Designing a minibinder against a MAGI3-like protein

The target is membrane-associated guanylate kinase, WW and PDZ domain-containing protein 3-like (MAGI3-like).

Target sequence: PNTRDLDVFLRKQESGFGFRVLGGDGPDQSIYIGAIIPLGAAEKDGRLRAADELMCIDGIPVRGKSHKQVLDLMTTAARNGHVLLTVRRKIFCE

Starting binder: MLTYDELRERLKGDGEISIRIRFRKEYADRVFEAIDEFARREKVEMVLVVSEKGEYTYVDTAGSKRDLRRLLRYLRREGLDEALRFEIYPQ

Predicted structure:
Amino acid sequence: PNTRDLDVFLRKQESGFGFRVLGGDGPDQSIYIGAIIPLGAAEKDGRLRAADELMCIDGIPVRGKSHKQVLDLMTTAARNGHVLLTVRRKIFCE
Amino acid sequence: MLTYDELRERLKGDGEISIRIRFRKEYADRVFEAIDEFARREKVEMVLVVSEKGEYTYVDTAGSKRDLRRLLRYLRREGLDEALRFEIYPQ
Repeated sequence: PNTRDLDVFLRKQESGFGFRVLGGDGPDQSIYIGAIIPLGAAEKDGRLRAADELMCIDGIPVRGKSHKQVLDLMTTAARNGHVLLTVRRKIFCE
Repeated sequence: MLTYDELRERLKGDGEISIRIRFRKEYADRVFEAIDEFARREKVEMVLVVSEKGEYTYVDTAGSKRDLRRLLRYLRREGLDEALRFEIYPQ
């Protein structure tokens, strides 16, 4: 299947970045954008989609990270007020 | 895992903490709606890492003890306190 990677830069709103992360815990588990929260920063930006695979947070690969480690990366980004996400999106072509 | 009242006791005072919230998957819409409403109304940044295993949903999150006490109050107002169980991550 065809995929492409996208970099999405978000600035935090008062309620955060406006998306939830979904995935299994452990080195063999993919992590995805689980939801885009209505009226949040991610929705207003418009580039991020649910089911995008999360590849990097602020340049740091998430492959092999536990949920706690991913939480820590996102918490650091929230303290900084912005985040650069690298996501992998499936492209459905003929 | 901790009950609602046990977590509330652990959230007294100041500081940052990371927790895991567990609930049966049928509560997920209600829980996420409450968290989203809380974050919007109280202007609290919420970082959520969600996982699902069997009949349970797990939400990992972090914040100040003050913000998490406020979150707990919203969850109780929605009638969710008995549906939830909690774990505190070591720091």

Nothing here is measured in a lab: the structures are predicted, and each effect is judged by how the prediction model rates the interface.

The first mutant, S18Y in strand 1 of the binder, scores far below its parent, the starting design. The serine rests against target K68. Tyrosine keeps that contact, reaches target L71 and hydrogen bonds to target D72. Nearby, binder D60 gains a hydrogen bond to target H67, but binder Y89 loses its contact with K68. The large ring may disturb how its neighbours sit on this target helix.

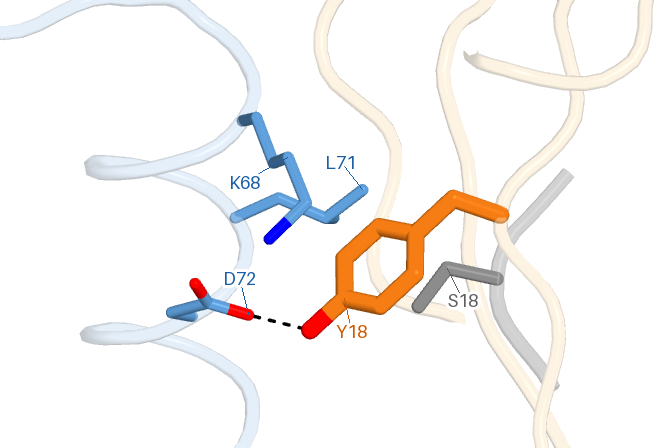
S18Y is shown with the old side chain in gray, the new one in orange, and target residues K68, L71 and D72 in blue. In every panel, a dashed line is a polar contact in that particular model; some don't hold up in repeat predictions, and the text doesn't count them.

D60E, in binder strand 3, is predicted to impair binding. The aspartate only grazes target H67, K68 and L71, whereas glutamate, with the same charge and an extra methylene, settles against H67. These contacts do not explain the decline. The parent stays as it is, as it does whenever a mutant scores below it.

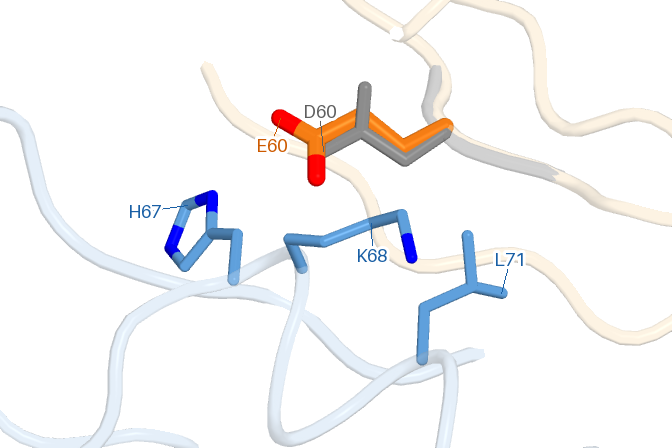
D60E is shown beside target H67, K68 and L71.

With S18F, the binder is predicted to bind much more weakly. Like tyrosine, phenylalanine spreads from target K68 onto L71 and D72, and again binder D60 gains a hydrogen bond to target H67 while binder Y89 leaves K68. Since the ring fares badly with or without a hydroxyl, its bulk is the likely problem.

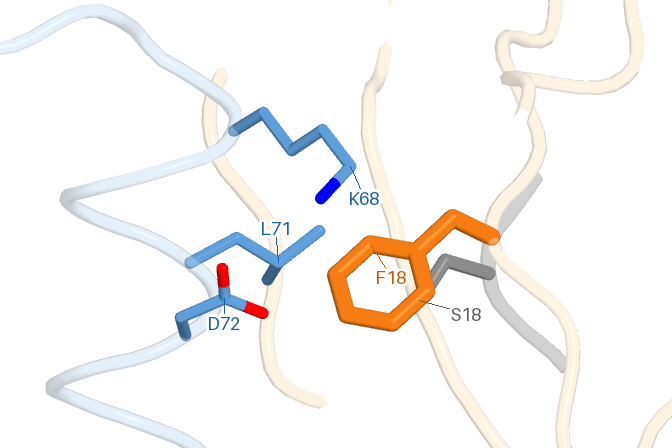
S18F is shown with target K68, L71 and D72.

The substitution A62D, in binder strand 3, is expected to hurt. Alanine lies against target L71. Aspartate keeps that contact and hydrogen bonds to target T75, but it also brings a negative charge close to target D72. Elsewhere, binder K43 stops packing against target E14, and binder L48 loses its contact with target R20 and its backbone hydrogen bond to target V21. Charge repulsion may shift the binder enough to loosen the pairing of the strands.

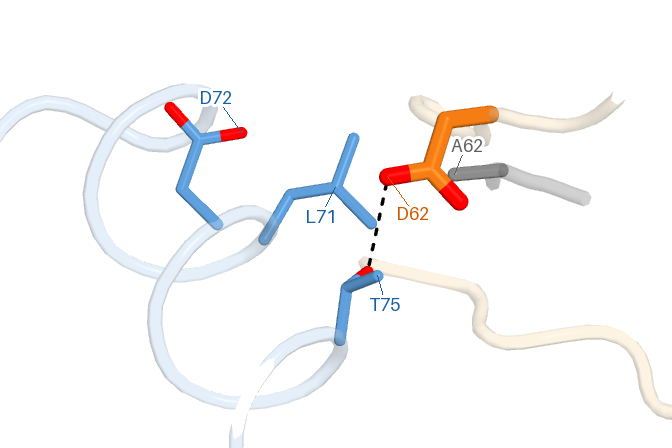
A62D is shown near target L71, D72 and T75.

A62L scores far below the parent. Leucine touches target L71 just as alanine does and finds no new partner. A nonpolar side chain suits L71 chemically, so the trouble is plausibly size. Both substitutions at this position suggest little room between the binder strand and the target helix.

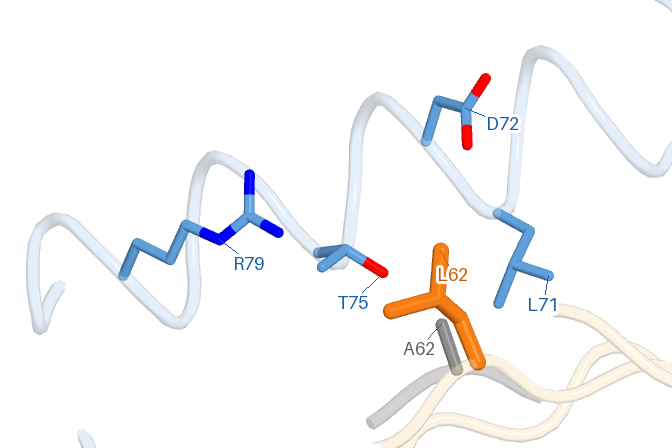
A62L is shown with target L71, D72, T75 and R79.

F32W, in binder helix 2, makes the design much less likely to bind, by the model. Phenylalanine lies against target R20, and an aromatic face is generally a good partner for arginine's flat, positively charged end. Tryptophan hardly contacts R20, perhaps because its larger ring cannot take up the same position.

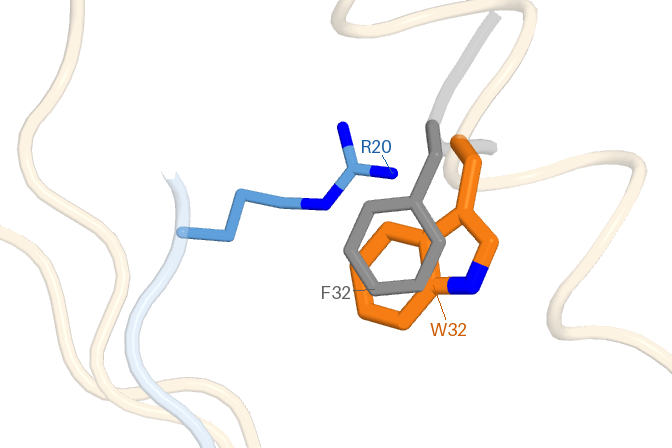
F32W is shown next to target R20.

In the binder loop before strand 2, E45L is predicted to impair binding severely. Glutamate lies against target K12 and forms a salt bridge with it. Leucine still touches K12 and adds target G16 and A78, but cannot pair with the charge. The contacts alone do not settle the cause, though a bulky nonpolar group may fit poorly beside this target loop.

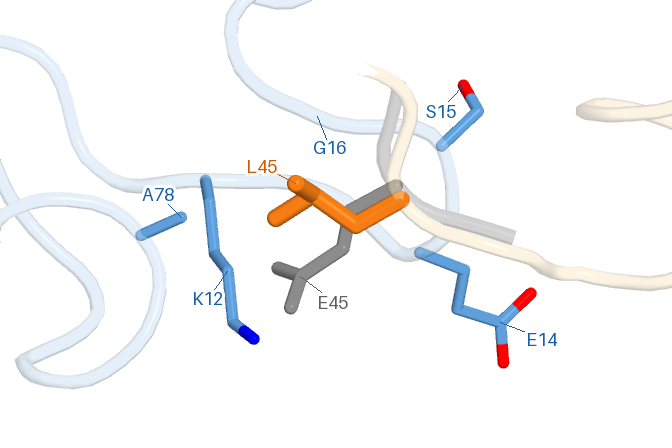
E45L is shown among target K12, E14, S15, G16 and A78.

E45Y also scores far below the parent. Tyrosine leaves target K12 and lies against target S15, G16, F17 and A78, while the binder's own R20 gains a salt bridge to target D25. Touching more of the target is no guarantee of a better prediction, and crowding at binder position 45 is again a reasonable inference.

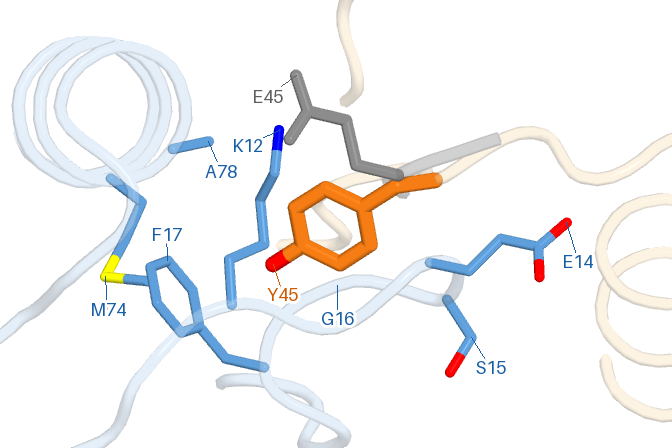
E45Y is shown with target residues including K12, S15, G16, F17 and A78.

D36M, in binder helix 2, is expected to hurt a great deal. Aspartate forms a salt bridge with target R20 and touches target I37. With methionine, the model no longer finds a reliable bound arrangement, so there are no new contacts to interpret. This suggests that the charge pair helps to position the binder.

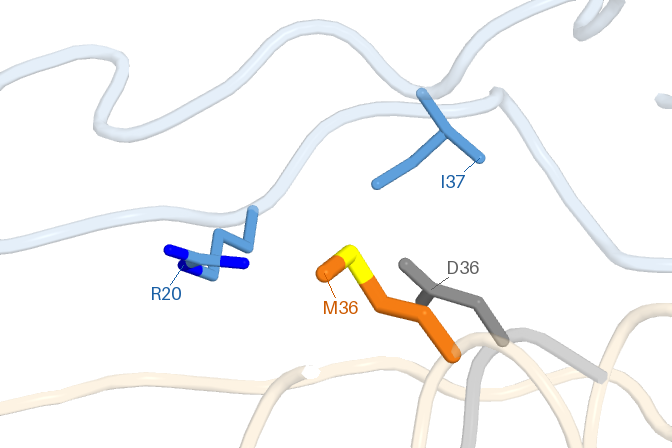
D36M is shown with target R20 and I37.

The V50L mutant is predicted to bind far more weakly. In binder strand 2, the valine makes backbone hydrogen bonds to target V21 and G23 and rests against target L22. Leucine keeps all of these and also reaches target R20, so no lost contact accounts for the result. Valine's branching near the backbone favors an extended strand, which may matter where binder and target strands pair.

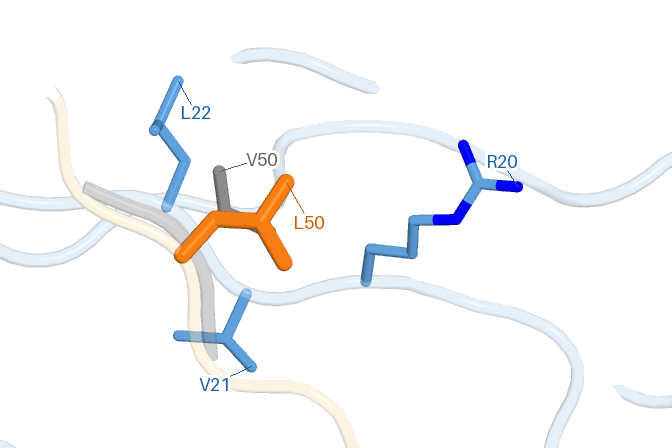
V50L is shown alongside target R20, V21 and L22.

Y89K, near the binder's C terminus, scores far below the parent. Tyrosine leans on target K68, whereas lysine makes no lasting contact with the target. A ring offers a broad surface to the hydrocarbon stem of K68; a flexible side chain of like charge probably has little reason to stay there.

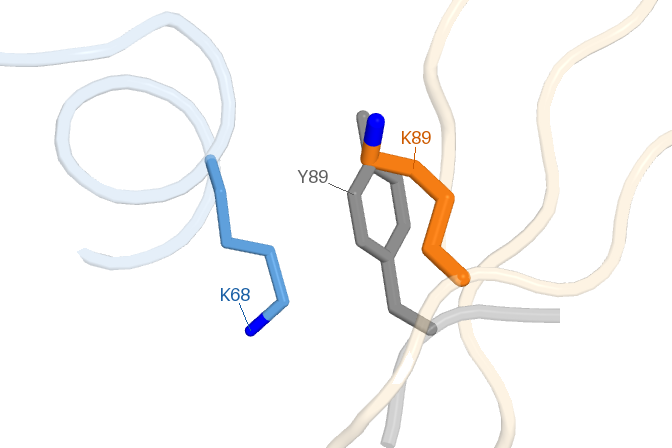
Y89K is shown beside target K68.

F32Y is predicted to impair binding. Tyrosine preserves the phenylalanine's contact with target R20, and binder E52 gains a contact with target L22. Keeping a ring on the arginine may be why the penalty is smaller than with tryptophan, but the contacts do not show why the added hydroxyl is unfavorable.

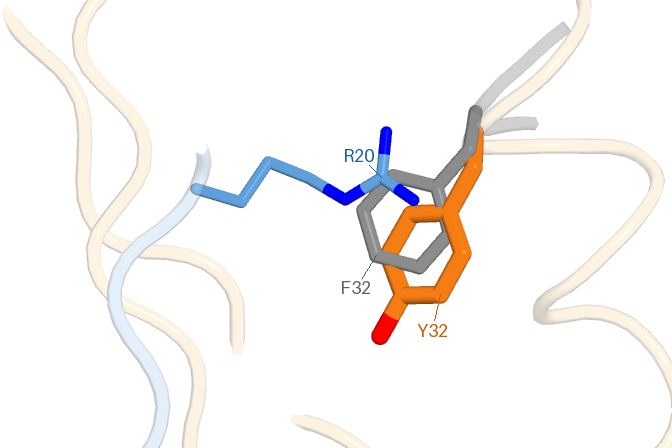
F32Y is shown with target R20.

E45G is predicted to bind more tightly, and it becomes the new parent. Removing the side chain gives up the packing and salt bridge with target K12, and the glycine instead makes a backbone hydrogen bond to the backbone of target E14. Glycine can adopt conformations that other residues resist, which may let the binder and target loops draw together. Leucine, tyrosine and glycine all lose the salt bridge, so size and backbone freedom seem to explain this position better than charge does.

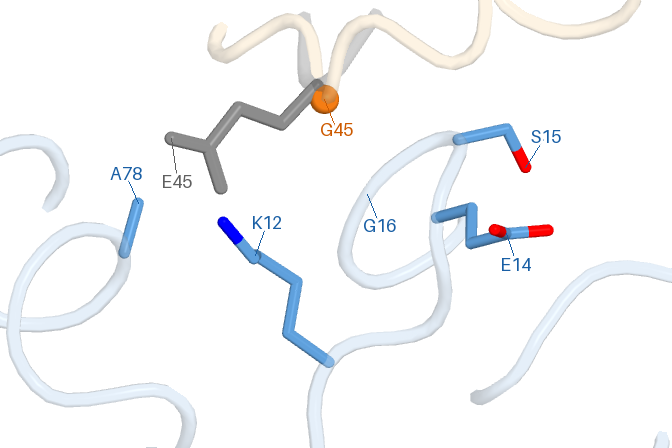
E45G is shown among target K12, E14, S15, G16 and A78.

Added to the parent carrying G45, Y89W is expected to hurt. Tryptophan rests against target K68 as tyrosine does, so the contacts offer no clear explanation. The shape or hydroxyl of tyrosine may matter in addition to its being aromatic.

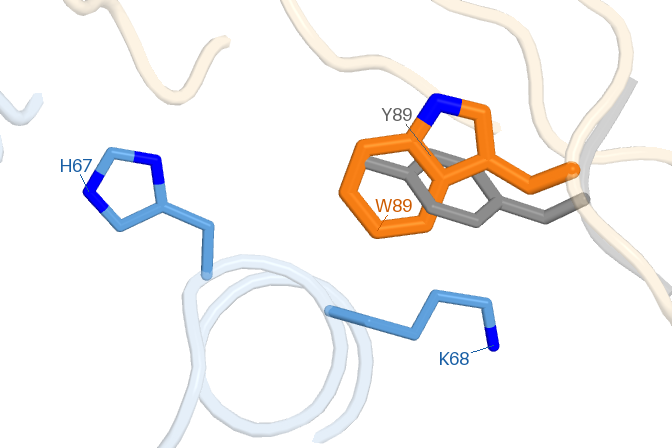
Y89W is shown near target H67 and K68.

The F32K mutant is less likely to bind than the parent, by the model. Lysine still touches target R20, but it puts a positive charge beside the arginine where there was a neutral ring. Repulsion probably contributes, and phenylalanine remains preferred to every replacement tried here.

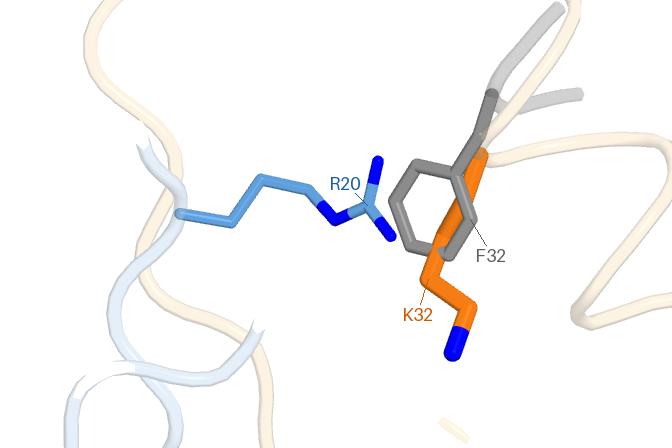
F32K is shown next to target R20.

K43M, in the same binder loop as G45, scores below the parent. Lysine both lies against target E14 and forms a salt bridge with it. Methionine keeps only the packing, and binder V50 also loses a contact that it makes with target R20 in this parent. Because the old and new side chains are both long and unbranched, the missing charge is the likely cause.

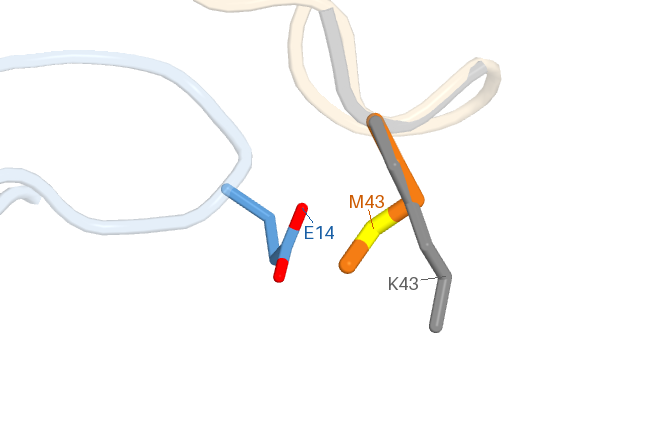
K43M is shown beside target E14.

V47L, just before binder strand 2, is predicted to bind much more weakly. Valine and leucine both meet target L71 and M74, a nonpolar patch on the helix. With the partners unchanged, the cause is uncertain, but the longer leucine may hold the binder loop too far from the target.

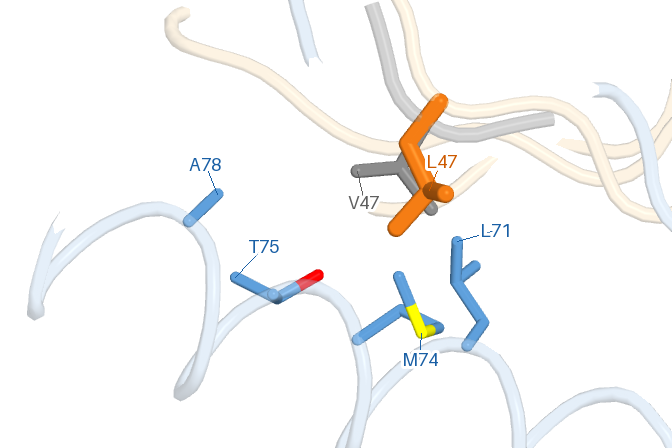
V47L is shown with target L71, M74, T75 and A78.

V47P is predicted to improve binding, and it is kept along with G45. Proline retains the valine's contacts with target L71 and M74 and adds target T75. Its compact, nonpolar ring may fit the helix surface closely, and its restricted backbone may steady the loop as it enters strand 2.

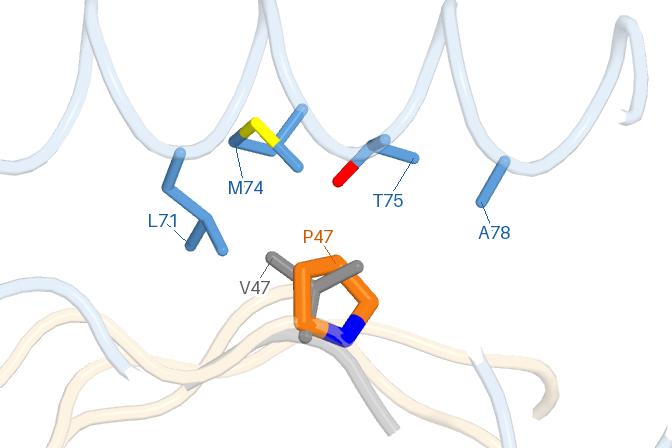
V47P is shown with target L71, M74, T75 and A78.

The best design overall carries E45G and V47P. It scores far above the starting design, and the model is confident in its interface.

Final binder: MLTYDELRERLKGDGEISIRIRFRKEYADRVFEAIDEFARREKVGMPLVVSEKGEYTYVDTAGSKRDLRRLLRYLRREGLDEALRFEIYPQ

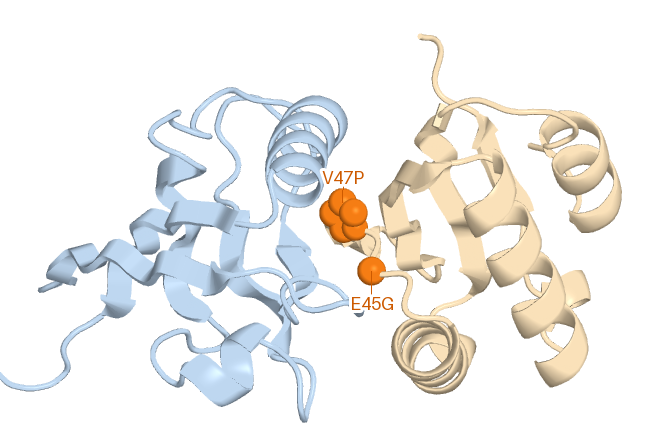
The whole final complex is shown with the target in pale blue, the binder in pale orange, and the side chains that differ from the start as orange spheres.

The predictions favor a binder that pairs a strand with the target's own. Binder L48 and V50 supply the backbone hydrogen bonds, L48 to target V21 and V50 to target V21 and G23, while binder V49 sits against target V21, H67 and L71. These binder side chains are all nonpolar, and valine is preferred to leucine at 50; positions 48 and 49 are untested. In the binder loop leading into this strand, the model favors glycine at 45, whose backbone joins that of V44 in hydrogen bonding to target E14, and a compact proline at 47 against target L71, M74 and T75.

Around this core, the predictions favor a negative charge at binder 36 and a phenylalanine at binder 32, both facing target R20, and a positive charge at binder 43 facing target E14. Along the target helix, they favor small residues at binder 18 and 62, and tyrosine at binder 89 against target K68. The final model also pairs binder R20 with target D25 and places binder A39 against target S15, though no substitution tests either position.

The changes to avoid, by the model, are bulky side chains at binder 18, 45 and 62, longer ones at 47, 50 and 60, and larger rings at 32 and 89. The predictions also disfavor removing the charges at binder 36 and 43, or placing a like charge beside target R20, K68 or D72. Overall, they favor compact side chains and close backbone pairing over extra contacts gained through size.